# Reshaping a Minibinder for a PAZ Domain

## The target and its site

The target is a PAZ domain-containing protein from the nematode Caenorhabditis remanei; the sequence used here may be just one domain of it. PAZ domains are best known from Argonaute and Dicer proteins, where they hold the 3' end of small RNAs.

Target sequence: MNNSESLRHFLNRECPRWDLRNNIPLVNDRLASFGNLSVSFLHRPQRDPILGRIVIERFNAMDAYFWYRRCKKWMSIEDYFLVHYGYDVRYPKGYVCRLLPAEYKEADCEVGSDNLFPLEVLLINH

The binder is a minibinder of 83 residues, built largely from helices.

Starting binder sequence: MSFLEEVFSFEDPDFVELPYSQFSKEDLKEFKELMEELGDKDLSPERKEEVFQEIRIILFNNGLYPFLKNFVKKIKEKGVVAN

In silico complex, binder last:
């Protein structure tokens, strides 16, 4: 049985009031203190976990845009997850997280959508 | 075409029929070919996911957002692809 919990539950336990916008810098300092975490994803349940650091961004899945080559359009994170992954974001006004992988040389992602995730899709493995 | 009718026919009164006239000619041809490919019971799980992704792109590019959301929902309900 895997011991995993959503990032939301992890933050509720480790960082009270983490969702207040003014607290995000302190929450990110706290997250950095945990170092690399083992992370799984709700939108990719069959992929292996990755080790990395989590940074919470102050923008939402519906507000963050990036260029998506396949559609030749600027797409929100919300739209990207729907189109690319077939994942319908439940909380489009929720924060977006950046995942900084521990071993970036082999799993390097381009800056943009590949390292940005709705907070709701992140699972912490223990 | 039963799969196509199942996904796009209606349990929701707002979606009576897929509006084929809203597709570009090229996209409609590709959409129909992709839907026919899904009828192949020997299709690999990897190819199924590629086909689903292509369909989602076509629906998005043609502004068919309610149908895109319904397609995603129906695929999840059927358990066709667990990705």
């Amino acid at each position: 049985m895997n011991n995993s919990e959503s990032l939301r539950h992890f933050l509720n336990r480790e960082c009270p009031r983490w969702d207040l916008r003014n607290n995000i810098p302190l929450v990110n300092d706290r997250l950095a203190s945990f170092g690399n975490l083992s992370v799984s994803f709700l939108h990719r349940p069959q992929r292996d976990p990755i080790l990395g650091r989590i940074v919470i961004e102050r923008f939402n899945a519906m507000d963050a845009y990036f260029w998506y080559r396949r559609c030749k359009k600027w797409m929100s994170i919300e739209d990207y997850f729907l189109v690319h992954y077939g994942y319908d974001v439940r909380y489009p006004k929720g924060y977006v997280c950046r995942l900084l992988p521990a071993e970036y040389k082999e799993a390097d992602c381009e800056v943009g959508s590949d390292n940005l995730f709705p907070l709701e899709v992140l699972l912490i493995n223990h | 075409m039963s799969f196509l009718e199942e996904v796009f026919s209606f349990e929701d009164p707002d979606f009576v029929e897929l509006p084929y006239s809203q597709f570009s000619k090229e996209d409609l041809k590709e959409f129909k070919e992709l839907m026919e490919e899904l009828g192949d019971k020997d299709l690999s799980p990897e190819r199924k996911e590629e086909v689903f992704q292509e369909i989602r792109i076509i629906l998005f590019n043609n502004g068919l957002y309610p149908f895109l959301k319904n397609f995603v929902k129906k695929i999840k309900e059927k358990g066709v692809v667990a990705n």

Every structure and every outcome below is computed; nothing has been measured at the bench.

The site on the target is mixed in character. Leu82, Val83 and Met75 offer greasy surface, Arg70 and Lys73 bring positive charge, and Glu78, Asp79 and Asp88 bring negative charge. The loop around Gly86 closes one end.

Two binder helices cover this site. On helix 3, Gln53 hydrogen-bonds to the target's Arg70 and His84, Arg56 hydrogen-bonds to the backbone of Val83 and His84, Ile57 rests against Arg70 and Cys71, Phe60 sits over Met75, Asp79 and Val83, and Asn61 meets Cys71. On helix 4, Leu68 and Val72 lie against Leu82, while Lys69 pairs with Asp88. In each round, one or more substitutions are tried on the working design, the best version so far.

## Helix 4 beside target residues 78 to 82

The first round makes Tyr65Arg. Tyr65 is on helix 4 and has no steady contact with the target. Set against the working design, the variant's predicted binding is superior, so Arg65 is carried forward. In the model, Arg65 forms salt bridges with the target's Glu78 and Asp79. The likely reason is simple charge pairing, positive against negative, where the tyrosine had no partner.

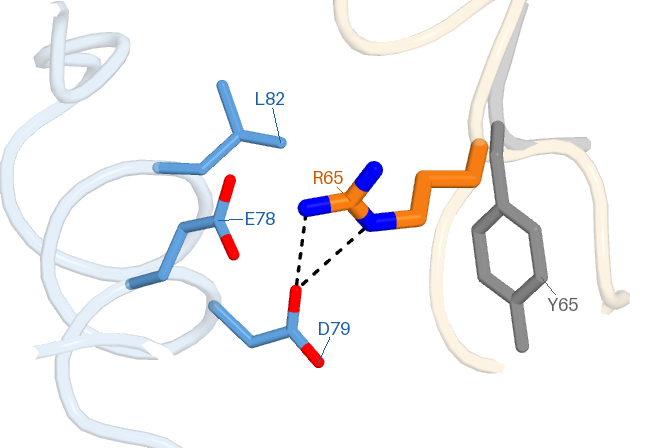
Close-up of Tyr65Arg beside the target's Glu78, Asp79 and Leu82, with the old side chain in gray, the new one in orange and the target's residues in blue. Each close-up shows one of several predicted models, with close polar atoms joined by dashes; the text counts only contacts that most of the models share.

## Helix 3 from Arg70 to Asp79

The next round joins Glu54Lys/Ile57Phe, both on helix 3. Glu54 only grazes the target's Arg70, while Ile57 rests against it. Judged against the working design, the pair confers diminished predicted binding, and neither change is kept. Phe57 actually reaches more of the target, touching Tyr68, Arg70, Cys71 and Val83, but Lys54 has no steady contact and Gln53 loses its hydrogen bond to Arg70. One plausible factor is that Lys54 brings positive charge near the positive Arg70, though the round can't separate the two substitutions.

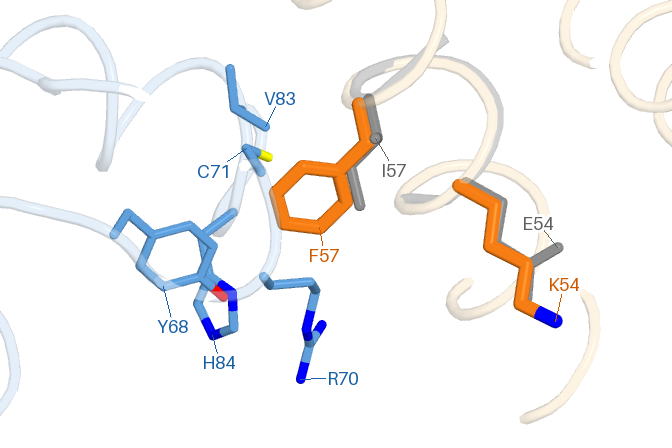
Close-up of Ile57Phe and Glu54Lys near the target's Tyr68, Arg70, Cys71, Val83 and His84.

Now come three substitutions together, Ser21Asp/Phe60Tyr/Asn70Tyr. Ser21, in a loop, and Asn70, on helix 4, have no steady contact with the target; Phe60, on helix 3, sits against Met75, Asp79 and Val83. The variant is built from the working design and is predicted to be the stronger binder, so all three are carried forward. Tyr60 keeps its predecessor's contacts, adds Lys73 and hydrogen-bonds to Asp79. Tyrosine keeps the aromatic ring and adds a polar group, which may suit a spot that is part greasy and part charged. Asp21 and Tyr70 still touch nothing steadily, but their share in the gain remains unknown.

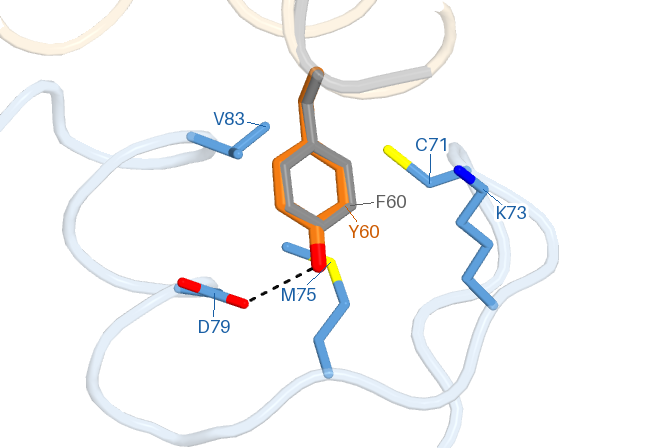
Close-up of Phe60Tyr among the target's Cys71, Lys73, Met75, Asp79 and Val83.

## Both helices around Leu82 and Val83

This round tests Gln53Asn/Leu68Ala. Gln53 hydrogen-bonds to the target's Arg70 and to the backbone of His84, and Leu68 lies against Leu82. The double mutant should, by prediction, bind the target less avidly than the working design, which keeps Gln53 and Leu68. Asn53 still reaches Arg70 but now hydrogen-bonds to the backbone of Val83 instead of His84. Arg56 gains a hydrogen bond to the backbone of Leu82, while Ala68 hardly meets Leu82's side chain. Alanine's smaller size probably costs greasy contact, though the shorter Asn53 may contribute too.

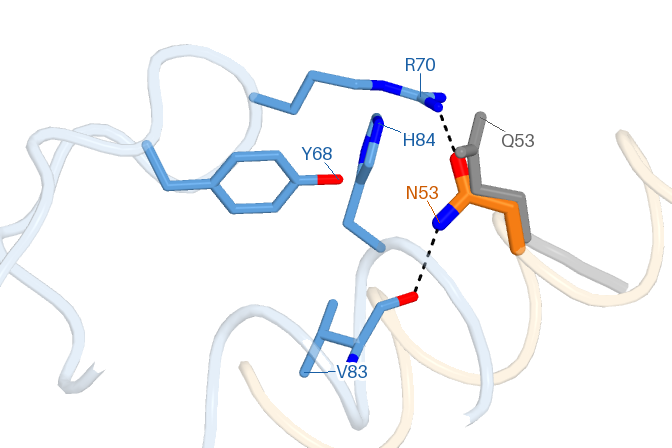
Close-up of Gln53Asn near the target's Tyr68, Arg70, Val83 and His84.

Ile57Val/Leu68Phe/Lys69Ala follows. Ile57 touches the target's Arg70 and Cys71, Leu68 touches Leu82, and Lys69 lies along Leu82 and Asp88 while forming a salt bridge with Asp88. The combined change seems to hurt predicted binding badly, and all three are dropped. The model gives no dependable placement for this variant, so there are no new contacts to interpret. Alanine cannot replace lysine's charge opposite Asp88, which may be part of the loss, but three changes at once leave the cause open.

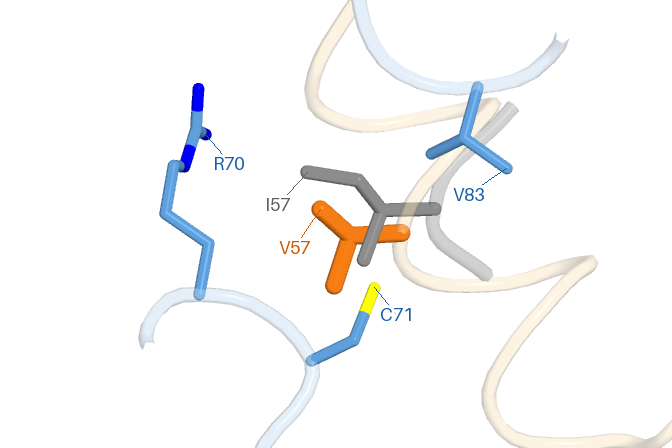
Close-up of Ile57Val, with the variant laid onto the earlier design's pose, near the target's Arg70, Cys71 and Val83.

Attention moves to Asn61Ile/Lys76Tyr. Asn61, on helix 3, sits against the target's Cys71; Lys76, on helix 4, has no steady contact. Following these substitutions, predicted binding is essentially unaltered, and the working design stays as it was. Ile61 still meets Cys71, and Tyr76 remains without a steady partner. With the contacts unchanged, the flat result is unsurprising.

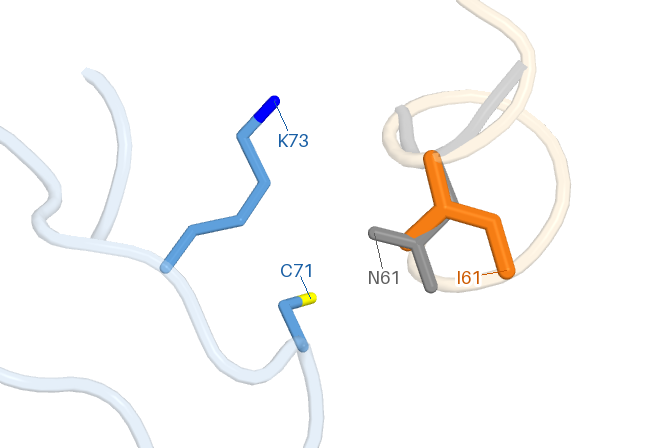
Close-up of Asn61Ile near the target's Cys71 and Lys73.

Next, Leu68Phe is tried alone. Leu68 is the helix 4 side chain resting on the target's Leu82. Set against the working design, the variant is predicted to be far inferior, and Leu68 stays. Once more there is no reliable pose to read. Phenylalanine is also greasy, so its larger, rigid ring may be what the site cannot accommodate. The result also shows that Phe68 is enough by itself for a large predicted loss, which leaves Val57 and Ala69 from the earlier triple unjudged.

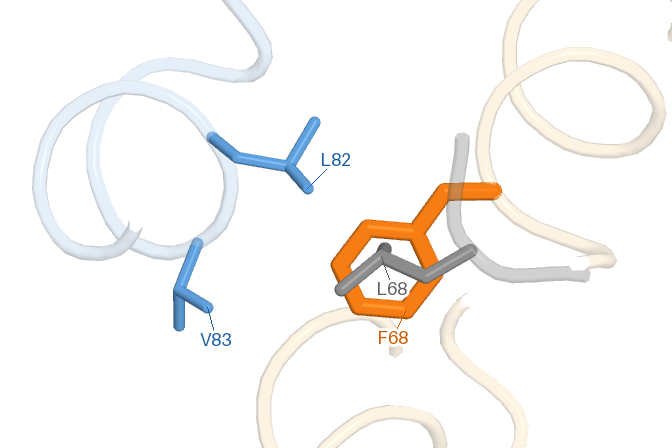
Close-up of Leu68Phe near the target's Leu82 and Val83.

A helix 3 pair, Arg56Met/Tyr60Leu, comes next. Arg56 hydrogen-bonds to the backbone of the target's Val83 and His84 and lies against Val83 and Gly86. Tyr60 covers Lys73, Met75, Asp79 and Val83, with a hydrogen bond to Asp79. Judged against the working design, the pair confers greatly diminished predicted binding, so Arg56 and Tyr60 remain. The variant has no trustworthy pose. Neither methionine nor leucine can supply the hydrogen bonds of the side chains they replace, a likely cost, but the blame cannot be divided between them.

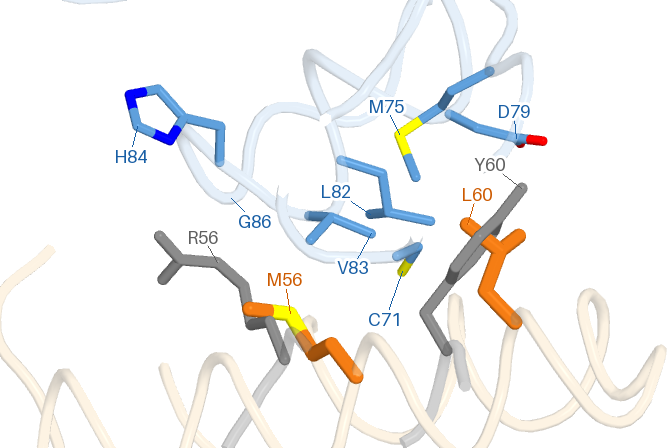
Close-up of Tyr60Leu and Arg56Met among the target's Cys71, Met75, Asp79, Leu82, Val83, His84 and Gly86.

## The Arg70 edge and the Gly86 end

Glu54Asp returns to helix 3, where Glu54 has only marginal contact with the target's Arg70. The variant is built from the working design and is predicted to be neither stronger nor weaker, so Glu54 stays. Asp54 does form a salt bridge with Arg70 in the model. The negative charge is the same in both residues, which may be why so little changes; the extra salt bridge brings no visible predicted benefit.

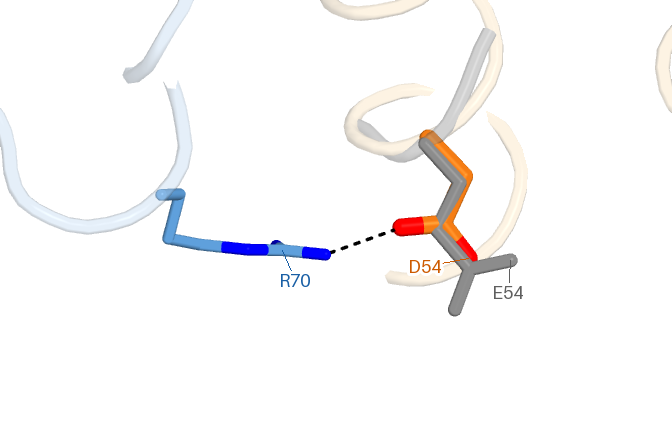
Close-up of Glu54Asp near the target's Arg70.

Val72Leu is a small change on helix 4. Val72 nestles against the target's Leu82 and Gly86. The mutant should, by prediction, bind far less avidly than the working design, and Val72 is kept. Leu72 touches the same two residues, so the contacts do not explain the size of the drop.

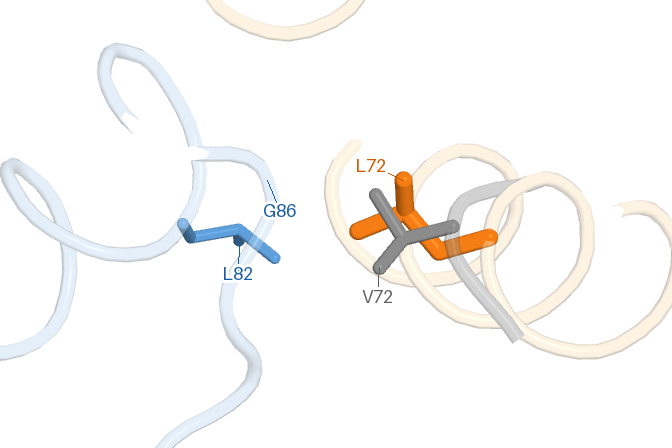
Close-up of Val72Leu near the target's Leu82 and Gly86.

The same position is then given a polar side chain, Val72Gln, in place of the valine that touches Leu82 and Gly86. The change seems to hurt predicted binding, and Val72 stays again. Gln72 gains a hydrogen bond to the backbone of Gly86 and still touches that residue, but gives up Leu82. Losing greasy contact with Leu82 may outweigh the new hydrogen bond.

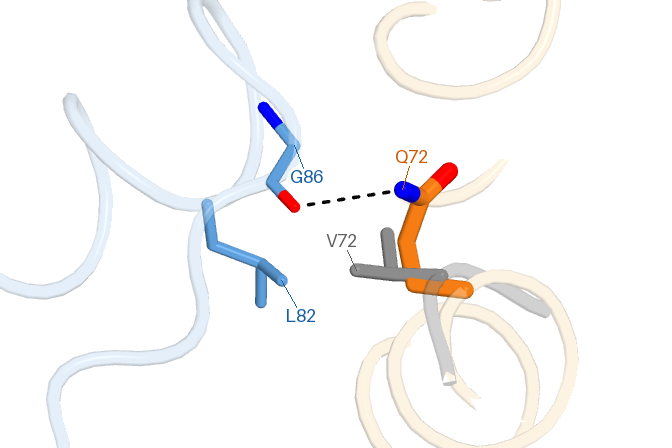
Close-up of Val72Gln near the target's Leu82 and Gly86.

## From the binder's loops back to its helices

Met1Ser/Phe10Lys alters two loop positions, neither in steady contact with the target. Following these substitutions, predicted binding is enhanced, and both are carried forward. Ser1 and Lys10 make no steady contact either, so the interface offers no explanation. Both changes swap a greasy side chain for a polar one, which may suit the binder itself, but that is only a guess.

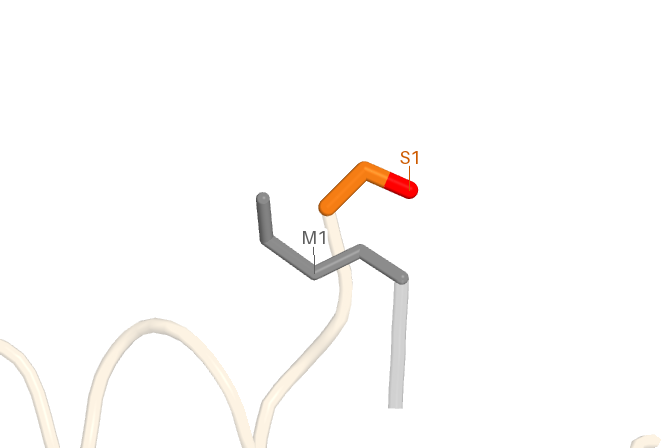
Close-up of Met1Ser, where no target residue is close enough to be drawn.

Arg56Glu/Ile57Phe/Lys69Arg spans both helices. Arg56 hydrogen-bonds to the backbone of the target's Val83 and His84 and rests on Val83 and Gly86; Ile57 touches Arg70 and Cys71; Lys69 lies against Leu82 and Asp88 and pairs with Asp88's charge. Set against the working design, the triple is predicted to be far inferior, and none of it is kept. No dependable pose emerges. Glu56 reverses the charge of a residue with several contacts, a plausible source of trouble, though the other two changes may share in it.

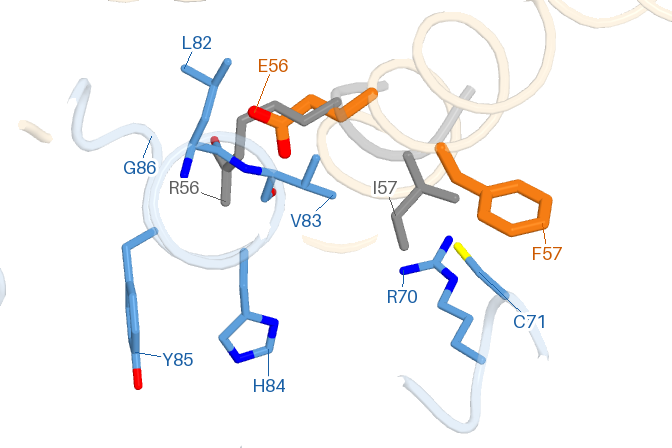
Close-up of Arg56Glu and Ile57Phe among the target's Arg70, Cys71, Leu82, Val83, His84, Tyr85 and Gly86.

Gln53Asn/Arg65Ser/Leu68Ser trims three contacting side chains. Gln53 hydrogen-bonds to the target's Arg70 and to His84, including its backbone; Arg65 holds a salt bridge with Asp79; Leu68 rests on Leu82. Judged against the working design, the triple confers much diminished predicted binding, and all three original residues stay. Asn53 hydrogen-bonds to Arg70 and the backbone of Val83, while Ser65 and Ser68 make only fleeting contact. Elsewhere, Glu54 gains a salt bridge with Arg70, Arg56 a hydrogen bond to the backbone of Leu82, and Tyr60 contact with Lys73. These gains evidently do not compensate in the prediction, perhaps because serine offers neither arginine's charge nor leucine's greasy bulk.

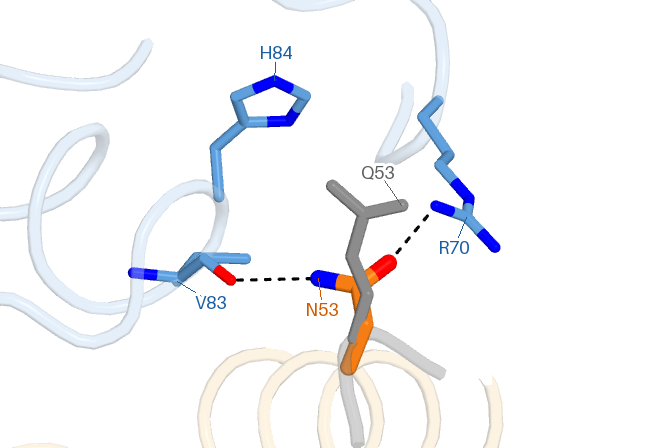
Close-up of Gln53Asn near the target's Arg70, Val83 and His84.

## The Cys71 edge and the periphery

Asn61Trp puts a large aromatic residue on helix 3, where Asn61 sits against the target's Cys71. The variant is built from the working design and is predicted to be the weaker binder, so Asn61 stays. Trp61 still meets Cys71, and Glu54 gains a salt bridge with Arg70, so the contacts alone do not account for the loss. Tryptophan's bulk is a possible cause, since the smaller Ile61 was tolerated earlier alongside Lys76Tyr.

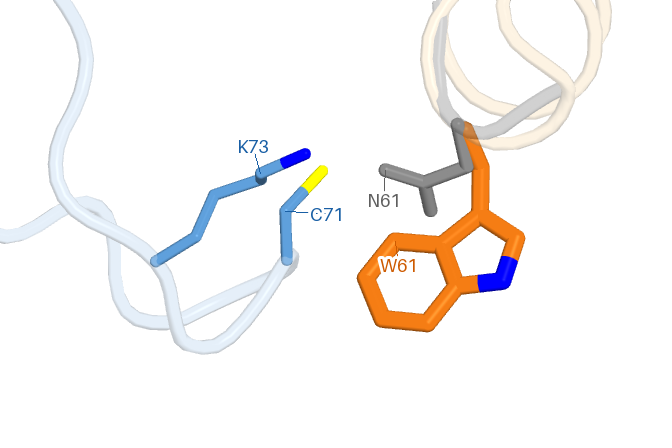
Close-up of Asn61Trp near the target's Cys71 and Lys73.

Phe23Leu changes a loop residue with no steady contact with the target. The mutant should, by prediction, bind just as the working design does, and Phe23 is retained. Leu23 makes no steady contact either, which fits the lack of effect.

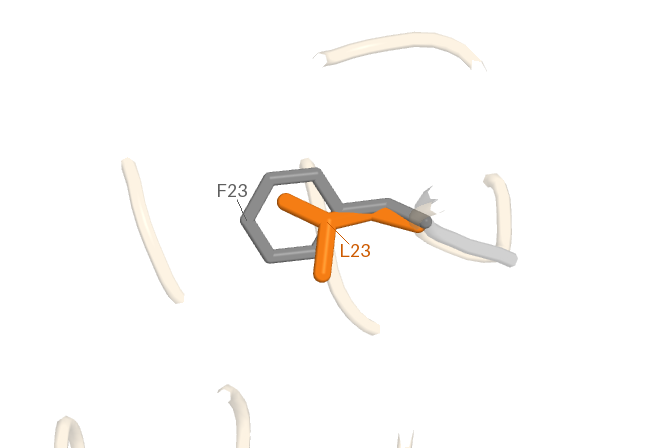
Close-up of Phe23Leu, where no target residue is close enough to be drawn.

Glu49Met/Pro66Lys alters one position on helix 3 and one on helix 4, both without steady contact. The change seems to do nothing to predicted binding, and the original pair remains. Met49 and Lys66 also stay clear of the target, so the interface gives no reason to expect a shift.

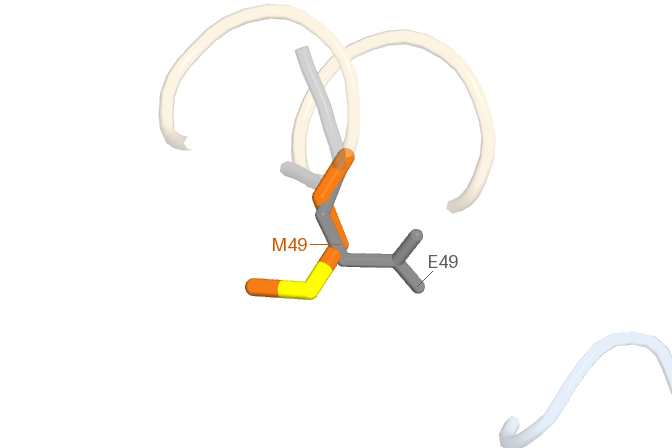
Close-up of Glu49Met, where no target residue is close enough to be drawn.

## The final complex

The overall best is the version that carries Tyr65Arg, Ser21Asp/Phe60Tyr/Asn70Tyr and Met1Ser/Phe10Lys. It is predicted to bind far better than the starting design.

Final binder sequence: SSFLEEVFSKEDPDFVELPYDQFSKEDLKEFKELMEELGDKDLSPERKEEVFQEIRIILYNNGLRPFLKYFVKKIKEKGVVAN

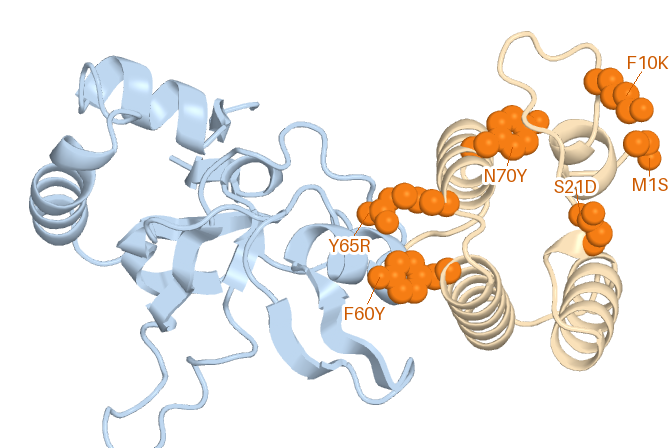
The whole final complex, with the target in pale blue, the binder in pale orange and the side chains that differ from the start as orange spheres.

## What this target wants from a binder

The predictions favor a greasy center with well-placed charges around it. Facing Leu82, they favor leucine at position 68 and valine at 72. Phe68 alone is predicted to be very damaging, and Ala68 and Ser68 appear only in losing combinations. At 72, both leucine and glutamine lose when tried alone, so neither a close greasy relative nor a polar replacement is favored.

Opposite the target's acidic residues, the binder does well with positive charge. Arg65, facing Asp79, has the clearest support, because it was tested alone. Lys69 pairs with Asp88; alanine and arginine there appear only in combinations that lose heavily, so its own weight is uncertain.

On helix 3, Arg56 and Gln53 supply hydrogen bonds around Val83, His84 and Arg70, and every combination that replaces either one is predicted to be worse. Tyr60 offers both an aromatic face and a hydrogen bond to Asp79, but it arrived with two other changes. Ile57 is best left alone for now: valine and phenylalanine there were tried only in losing company. Near Arg70, position 54 accepts either acidic residue, while lysine is a doubtful choice. Position 61 appears to tolerate asparagine or isoleucine, but not tryptophan.

Away from the interface, most changes are predicted to matter little, yet Met1Ser/Phe10Lys helps without touching the target. More contacts do not guarantee a better prediction, either: Phe57 and Asp54 both gained some without a predicted improvement. For this site, the predictions favor keeping the fit around Leu82, matching charge with opposite charge, and avoiding oversized side chains at positions 61 and 68.